# Fitting a minibinder to a nuclear transport factor 2 family protein

How can a small protein cover exposed hydrocarbon while satisfying the polar groups around it? That is the problem posed by this nuclear transport factor 2 family protein from an unclassified Novosphingobium. Its site mixes phenylalanines and aliphatic side chains with acids and accessible backbone. All structures and binding outcomes here come from computation, not experiment.

Target: MATPTELVTHFVDLWEKDDGFTEAVNSYFTDNTVWENHGLLTTTGKEQALGFYHEFSKATGMTGMKIDMLAIAETGNKVLTHRIDRIIDANGTEVMTVPVMGIFEIDNGKIAAWRDYFDTLKNSPPSQ

Starting binder, 82 residues: SNAFVNYKVEENPEAEKASDQLKRKVGFYAFMALLRAAHEGKPIVLGLDLQDSKGQKAEVTITVTPDEENGLYIVRIYVKLQ

The binder presents its second helix, flanked by an N-terminal loop and a strand. Mutations always belong to the binder, and target residues are labelled as such. Each variant is built on, and compared with, the best design so far.

## The helix face

How would binding shift with Met32Val + Arg36Asn + His39Val + Leu46Asn?

Prediction: it would weaken greatly, with no reliable pose. Originally, Met32 touches target Phe56, Arg36 and His39 meet the target's Gly39–Leu40 loop, and strand residue Leu46 touches target Leu121. Lost reach may matter, but no single mutation can be blamed.

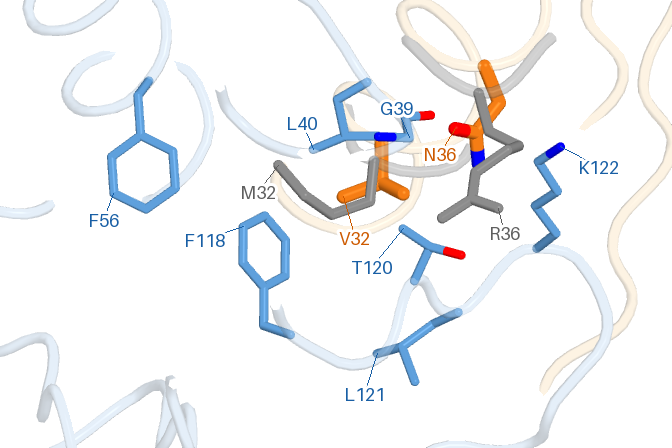
Arg36Asn and Met32Val near target Gly39, Leu40 and Phe56, with old side chains gray, new ones orange and target residues blue. Here and below, any dashes link polar atoms that lie close in one sampled model; only those that persist from model to model count as bonds in the text.

Is Tyr29Phe + Gln51Met better, worse or a tie?

Prediction: much worse. Position 29 still touches target Met96 without its hydroxyl, and strand position 51 has no steady contact either way. Elsewhere, Phe4 loses target Gln48 and Arg24 loses target Gly61. These small differences hardly explain the drop.

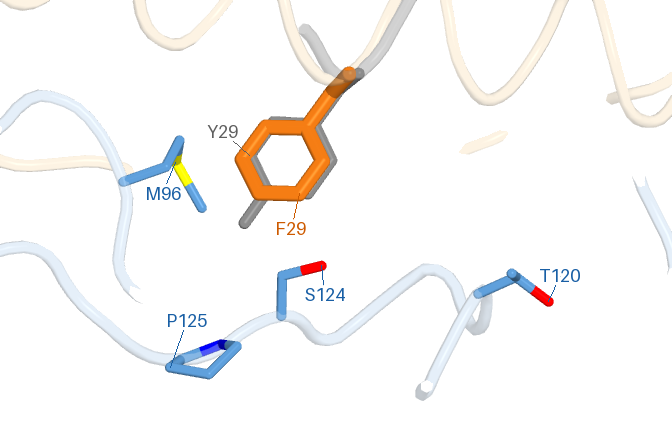
Tyr29Phe beside target Met96 and Thr120.

What is Phe4Tyr + Tyr29Leu + Phe31Val + Met32Gln likely to do to binding?

Prediction: diminish it sharply, leaving no dependable pose. Loop residue Phe4 and helix residue Phe31 both lie against target Phe52. Shrinking positions 29 and 31 while adding polarity at 4 and 32 plausibly spoils the hydrophobic fit.

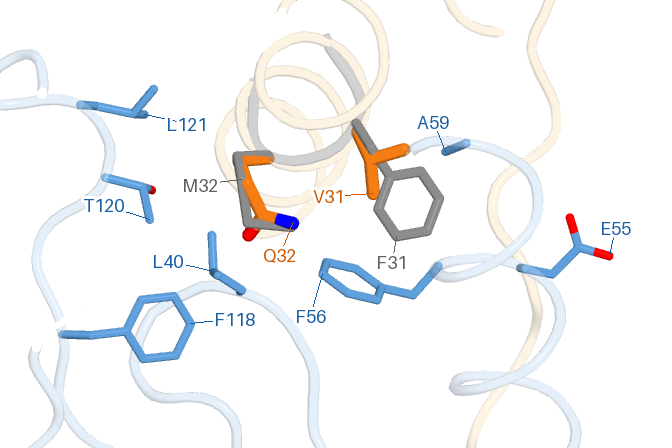
Phe31Val and Met32Gln overlaid on the earlier pose, near target Glu55, Phe56 and Ala59.

Does Phe31Ala improve affinity?

Prediction: no, affinity drops steeply, and the pose becomes uncertain. The Phe31 ring covers target Phe52, Glu55, Phe56 and Ala59 along one helix. A methyl group cannot span that surface, so the ring probably serves as an anchor.

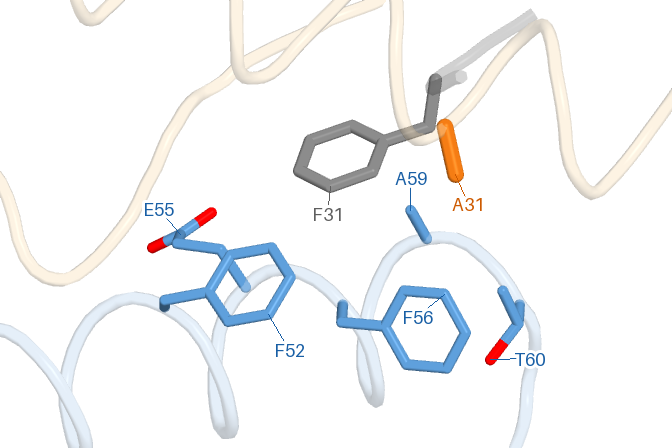
Phe31Ala facing target Phe52, Glu55, Phe56 and Ala59.

Will the target be bound less tightly after Arg36Leu?

Prediction: yes, far less tightly, with no trustworthy pose. Arg36 rests on target Leu40 and hydrogen-bonds to the backbone of target Gly39. Leucine offers hydrocarbon but no side-chain donor, suggesting that packing alone is insufficient here.

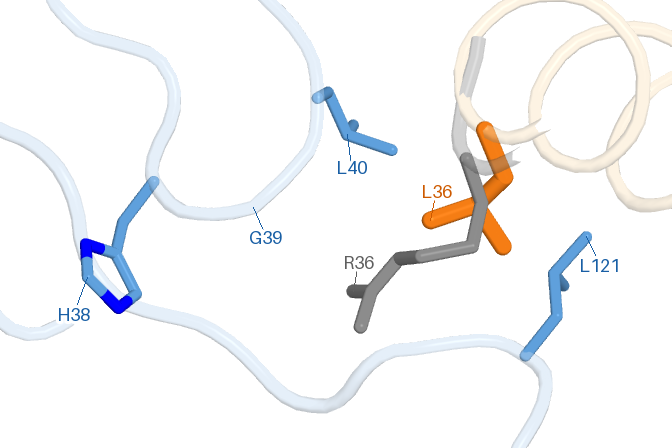
Arg36Leu beside target Gly39 and Leu40.

Should Phe31Met + Leu35Phe be considered a downgrade?

Prediction: yes, a large one, without a settled pose. Phe31 and Leu35, a helical turn apart, share target Phe52, and Leu35 also meets target Leu40. Moving the ring along the helix preserves hydrophobicity, so shape is the likelier problem.

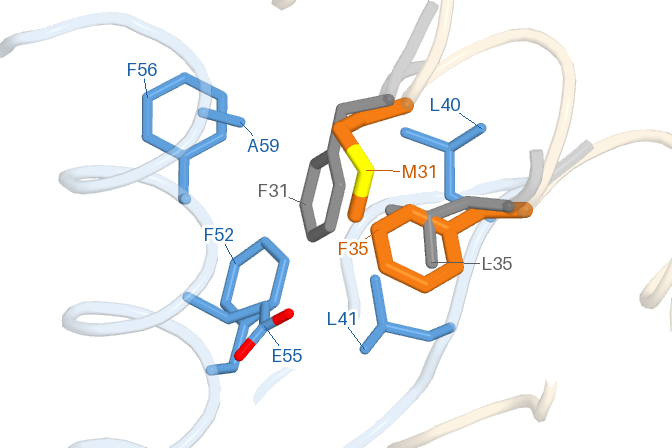
Phe31Met and Leu35Phe near target Leu40, Phe52 and Phe56.

How would binding respond to Lys25Trp + Leu35Gly + Arg36Leu + Ser53Tyr?

Prediction: it would weaken greatly, and no clear pose emerges. Arg36Leu is already costly alone. Glycine also removes the side chain touching target Leu40 and Phe52, while tryptophan replaces a lysine bonded to the target's Val95 backbone. Loop residue Ser53 has no steady contact to lose.

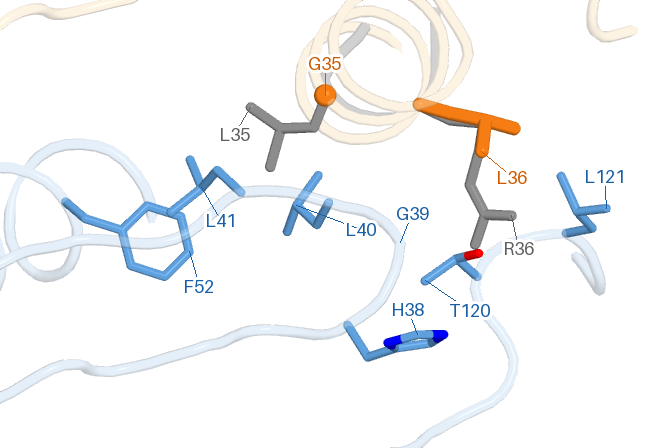
Arg36Leu and Leu35Gly near target Gly39, Leu40 and Phe52.

How would you tag Leu35Ile: better, worse or tie?

Prediction: much worse. Isoleucine keeps target Leu40 but trades target Phe52 for Leu41. Met32 slips from target Phe56 to Leu40, Phe4 loses target Leu41, and Lys25 loses its backbone hydrogen bond. Branching nearer the backbone apparently changes how the whole helix sits.

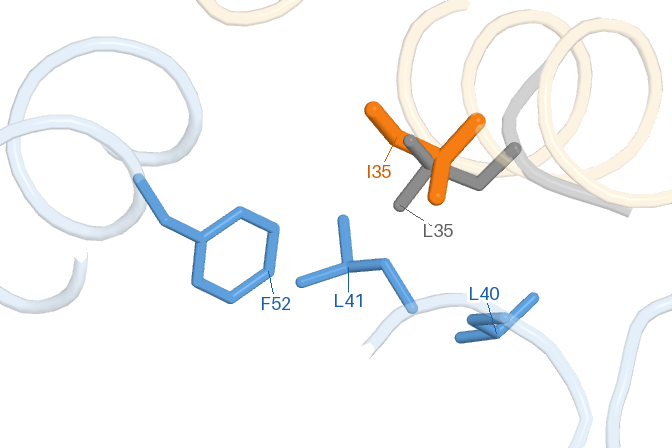
Leu35Ile among target Leu40, Leu41 and Phe52.

## The ends of the helix

What is Arg36Trp likely to do to binding?

Prediction: diminish it greatly, with no convincing pose. Tryptophan has a donor, but its rigid ring may not reach the target's Gly39 backbone as arginine does. Together with the leucine result, this suggests a need for a long, flexible, polar side chain.

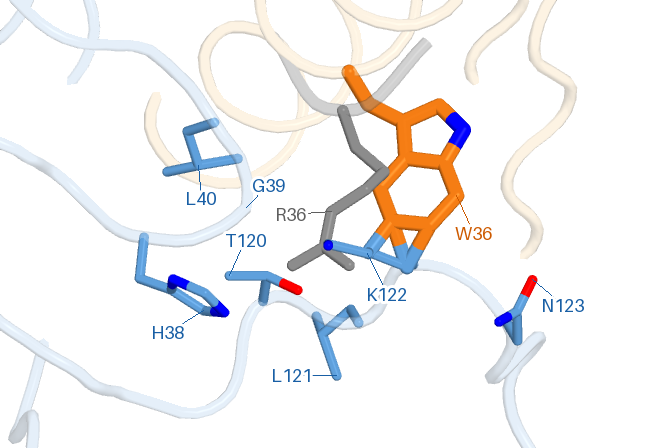
Arg36Trp near target Gly39, Leu40 and Leu121.

Can you tell whether Gln21Arg + Tyr29Ser + Leu46Ile + Gln51Thr improves affinity?

Prediction: no, affinity falls sharply, and placement is unreliable. Beforehand, Gln21, Tyr29 and Leu46 touch target Thr93, Met96 and Leu121 respectively, while Gln51 has no steady partner. Removing the ring from beside the methionine is one possible cause among several.

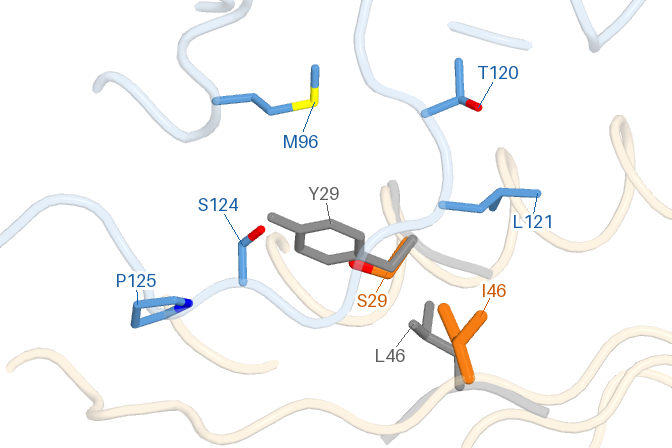
Tyr29Ser and Leu46Ile near target Met96 and Leu121.

Will the target be held less tightly after Lys25Leu?

Prediction: yes, much less tightly, with the pose unresolved. Lys25 lays its carbon chain against target Met96 and hydrogen-bonds to the target's Val95 backbone. Leucine could plausibly imitate the first role, but not the second.

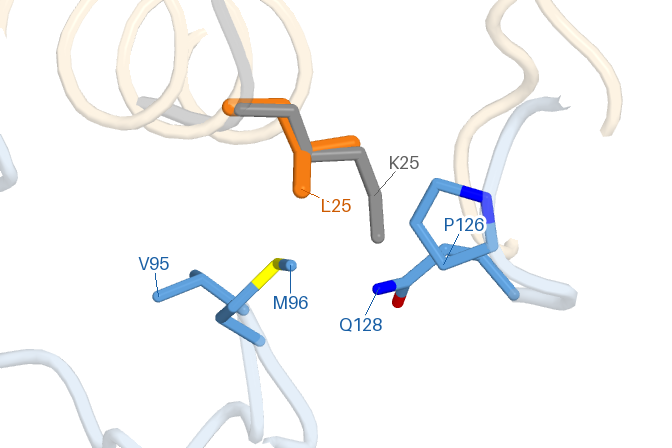
Lys25Leu beside target Val95 and Met96.

Is Lys25Arg + His39Lys a downgrade?

Prediction: yes, a severe one, lacking a credible pose. Arginine keeps the charge near target Val95 but changes the donor geometry. At the helix's other end, lysine replaces a ring lying on target Gly39 and Leu40. Either could be responsible.

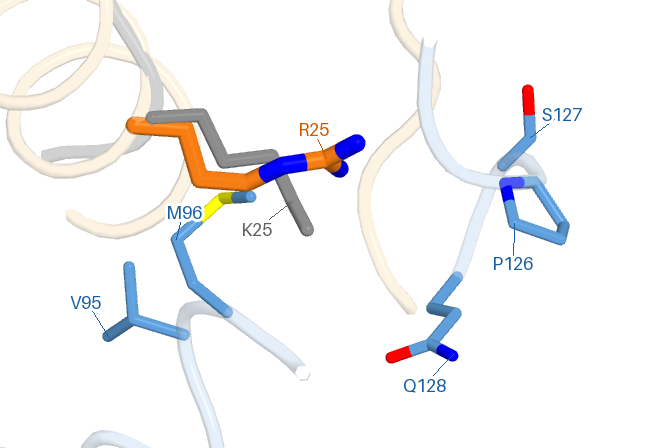
Lys25Arg overlaid on the earlier pose, near target Val95 and Met96.

How would binding shift with Arg24Tyr + Tyr29Phe + Leu35Ile + Arg36His?

Prediction: it would weaken greatly, with no reliable pose. Tyrosine cannot reproduce the salt bridge from Arg24 to target Asp89, and histidine has less reach toward target Gly39. Since Leu35Ile is damaging alone, the bridge's value remains unclear.

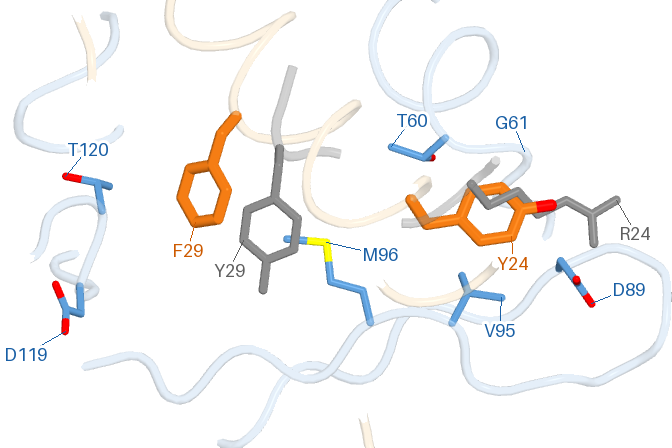
Arg24Tyr and Tyr29Phe near target Asp89, Val95 and Met96.

## The rim and the core beside it

Would you call Phe4Val + His39Arg better, worse or a tie?

Prediction: much worse, and the pose is uncertain. Phe4 spreads across target Leu41, Thr43, Gln48, Gly51 and Phe52, while His39 covers target Gly39 and Leu40. Both rings disappear together, so their contributions cannot be separated.

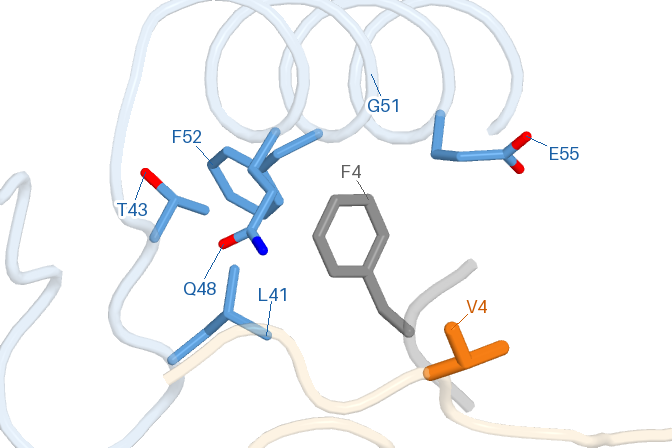
Phe4Val overlaid on the earlier pose, near target Leu41, Gln48 and Phe52.

What is Ala3Val + Ile44Leu likely to do to binding?

Prediction: enhance it, making this the best design so far. Neither original residue has a steady target contact. Now Val3 in the N-terminal loop rests against target Gln48, and Leu44 in the strand just grazes target Leu121. Extra packing at the rim may help, though neither mutation is tested alone. Both carry forward.

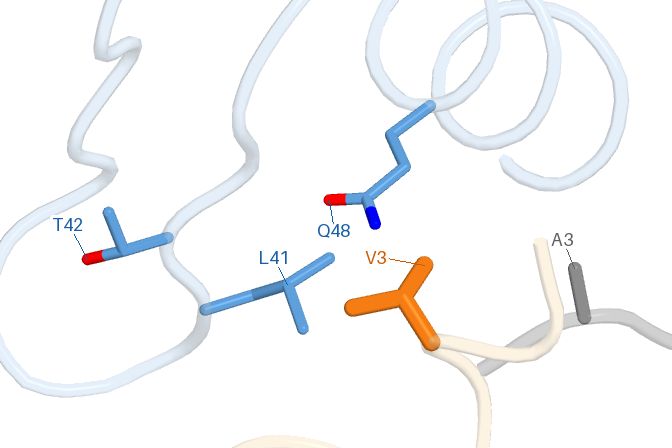
Ala3Val near target Leu41, Thr42 and Gln48, with the old binder overlaid on the new pose.

Does Phe28Leu + Asp49Glu raise affinity?

Prediction: no, affinity drops steeply, with no dependable pose. Phe28 sits mid-helix among target Phe56, Thr60, Ile87, Met96 and Val98, whereas strand residue Asp49 only brushes target Ser127 and Gln128. An underfilled hydrophobic pocket is the likelier, though unproven, explanation.

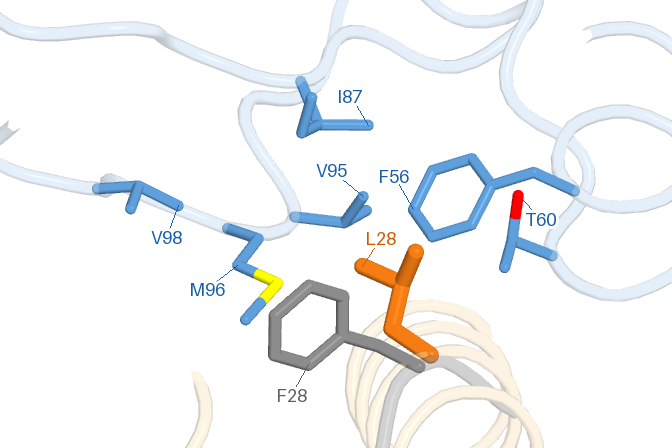
Phe28Leu among target Phe56, Thr60, Ile87, Met96 and Val98.

Will the target be bound less tightly after Phe4Val alone?

Prediction: no, more tightly, and the mutation is kept. Position 4 gives up target Leu41, Gly51 and Phe52 and meets target Glu55, while Val3 gains target Phe52. The smaller side chain may let its neighbour settle in. The earlier Phe4Val variant included His39Arg and lacked Val3 and Leu44, so either difference could explain the contrast.

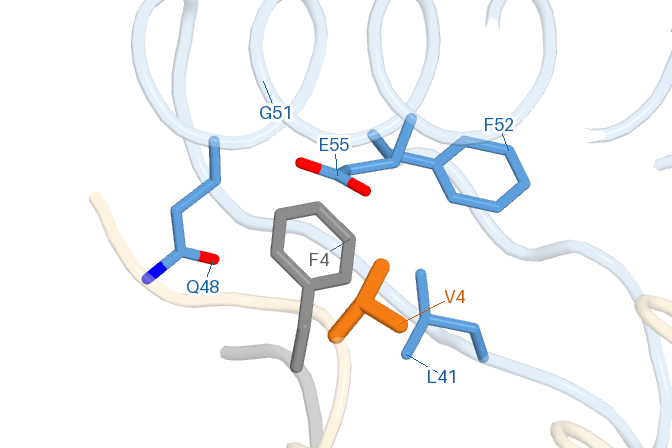
Phe4Val near target Leu41, Phe52 and Glu55.

Should Arg24Tyr + Lys25Ala + Tyr29Phe + Phe31Met count as a downgrade?

Prediction: yes, a large one, with no clear pose. The variant removes the charge paired with target Asp89, the donor to target Val95 and the ring on target Phe52 and Phe56, along with the Tyr29 hydroxyl. These losses may compound.

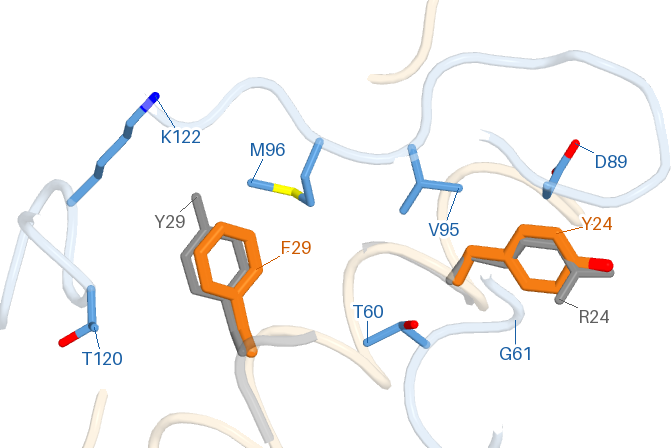
Arg24Tyr and Tyr29Phe overlaid on the earlier pose, near target Asp89 and Met96.

How would binding change with Val5Pro + Asn6Lys + Lys42Glu + Gly47Pro?

Prediction: it would strengthen, and all four are kept. Loop positions 5, 6 and 42 have no steady target contact before or after, and strand position 47 loses faint contacts with target Asn123 and Pro125. Target Phe52 passes from Val3 to Val4. The contacts do not explain the gain, although prolines might stiffen the binder usefully.

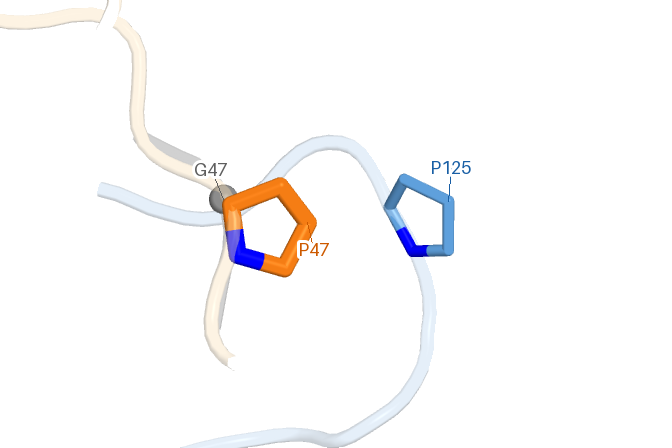
Gly47Pro near target Pro125.

## What this target wants

The best design overall carries Ala3Val + Phe4Val + Val5Pro + Asn6Lys + Lys42Glu + Ile44Leu + Gly47Pro. It has a confidently modelled interface and is predicted to bind far better than the start.

Final binder: SNVVPKYKVEENPEAEKASDQLKRKVGFYAFMALLRAAHEGEPLVLPLDLQDSKGQKAEVTITVTPDEENGLYIVRIYVKLQ

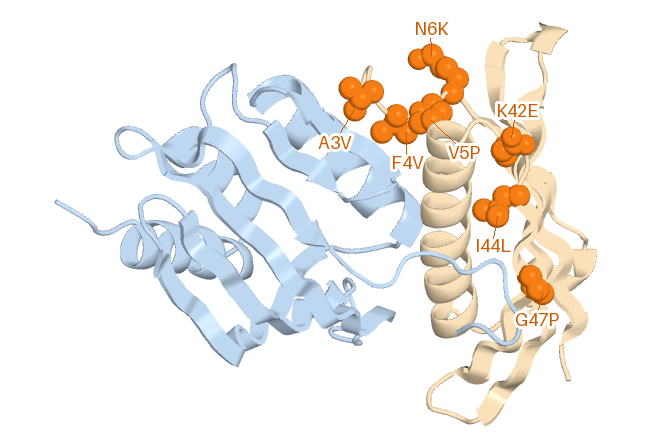
The final complex, with target pale blue, binder pale orange and side chains that differ from the start as orange spheres.

The predictions favor a helix with a closely fitted hydrophobic face: Phe28 in the pocket around target Ile87 and Val98, Phe31 across target Phe52 and Phe56, and Leu35 against target Leu40, Leu41 and Phe52. Tyr29, Met32 and Leu46 cover target Leu121. Single mutations support Phe31 and Leu35 most directly.

Around that face, they favor long polar side chains. Lys25 bonds to the target's Val95 backbone, and Arg24 pairs with target Asp89, though Arg24 is never changed alone. In the final model, Arg36 bonds to target Thr120, and His39 takes over the target's Gly39 backbone.

At the rim, the predictions favor compact valines at binder positions 3 and 4, and suggest that loops and strands offer the most room for change. They argue against shrinking the central rings, putting isoleucine at 35, or replacing Lys25 or Arg36 with hydrophobic side chains.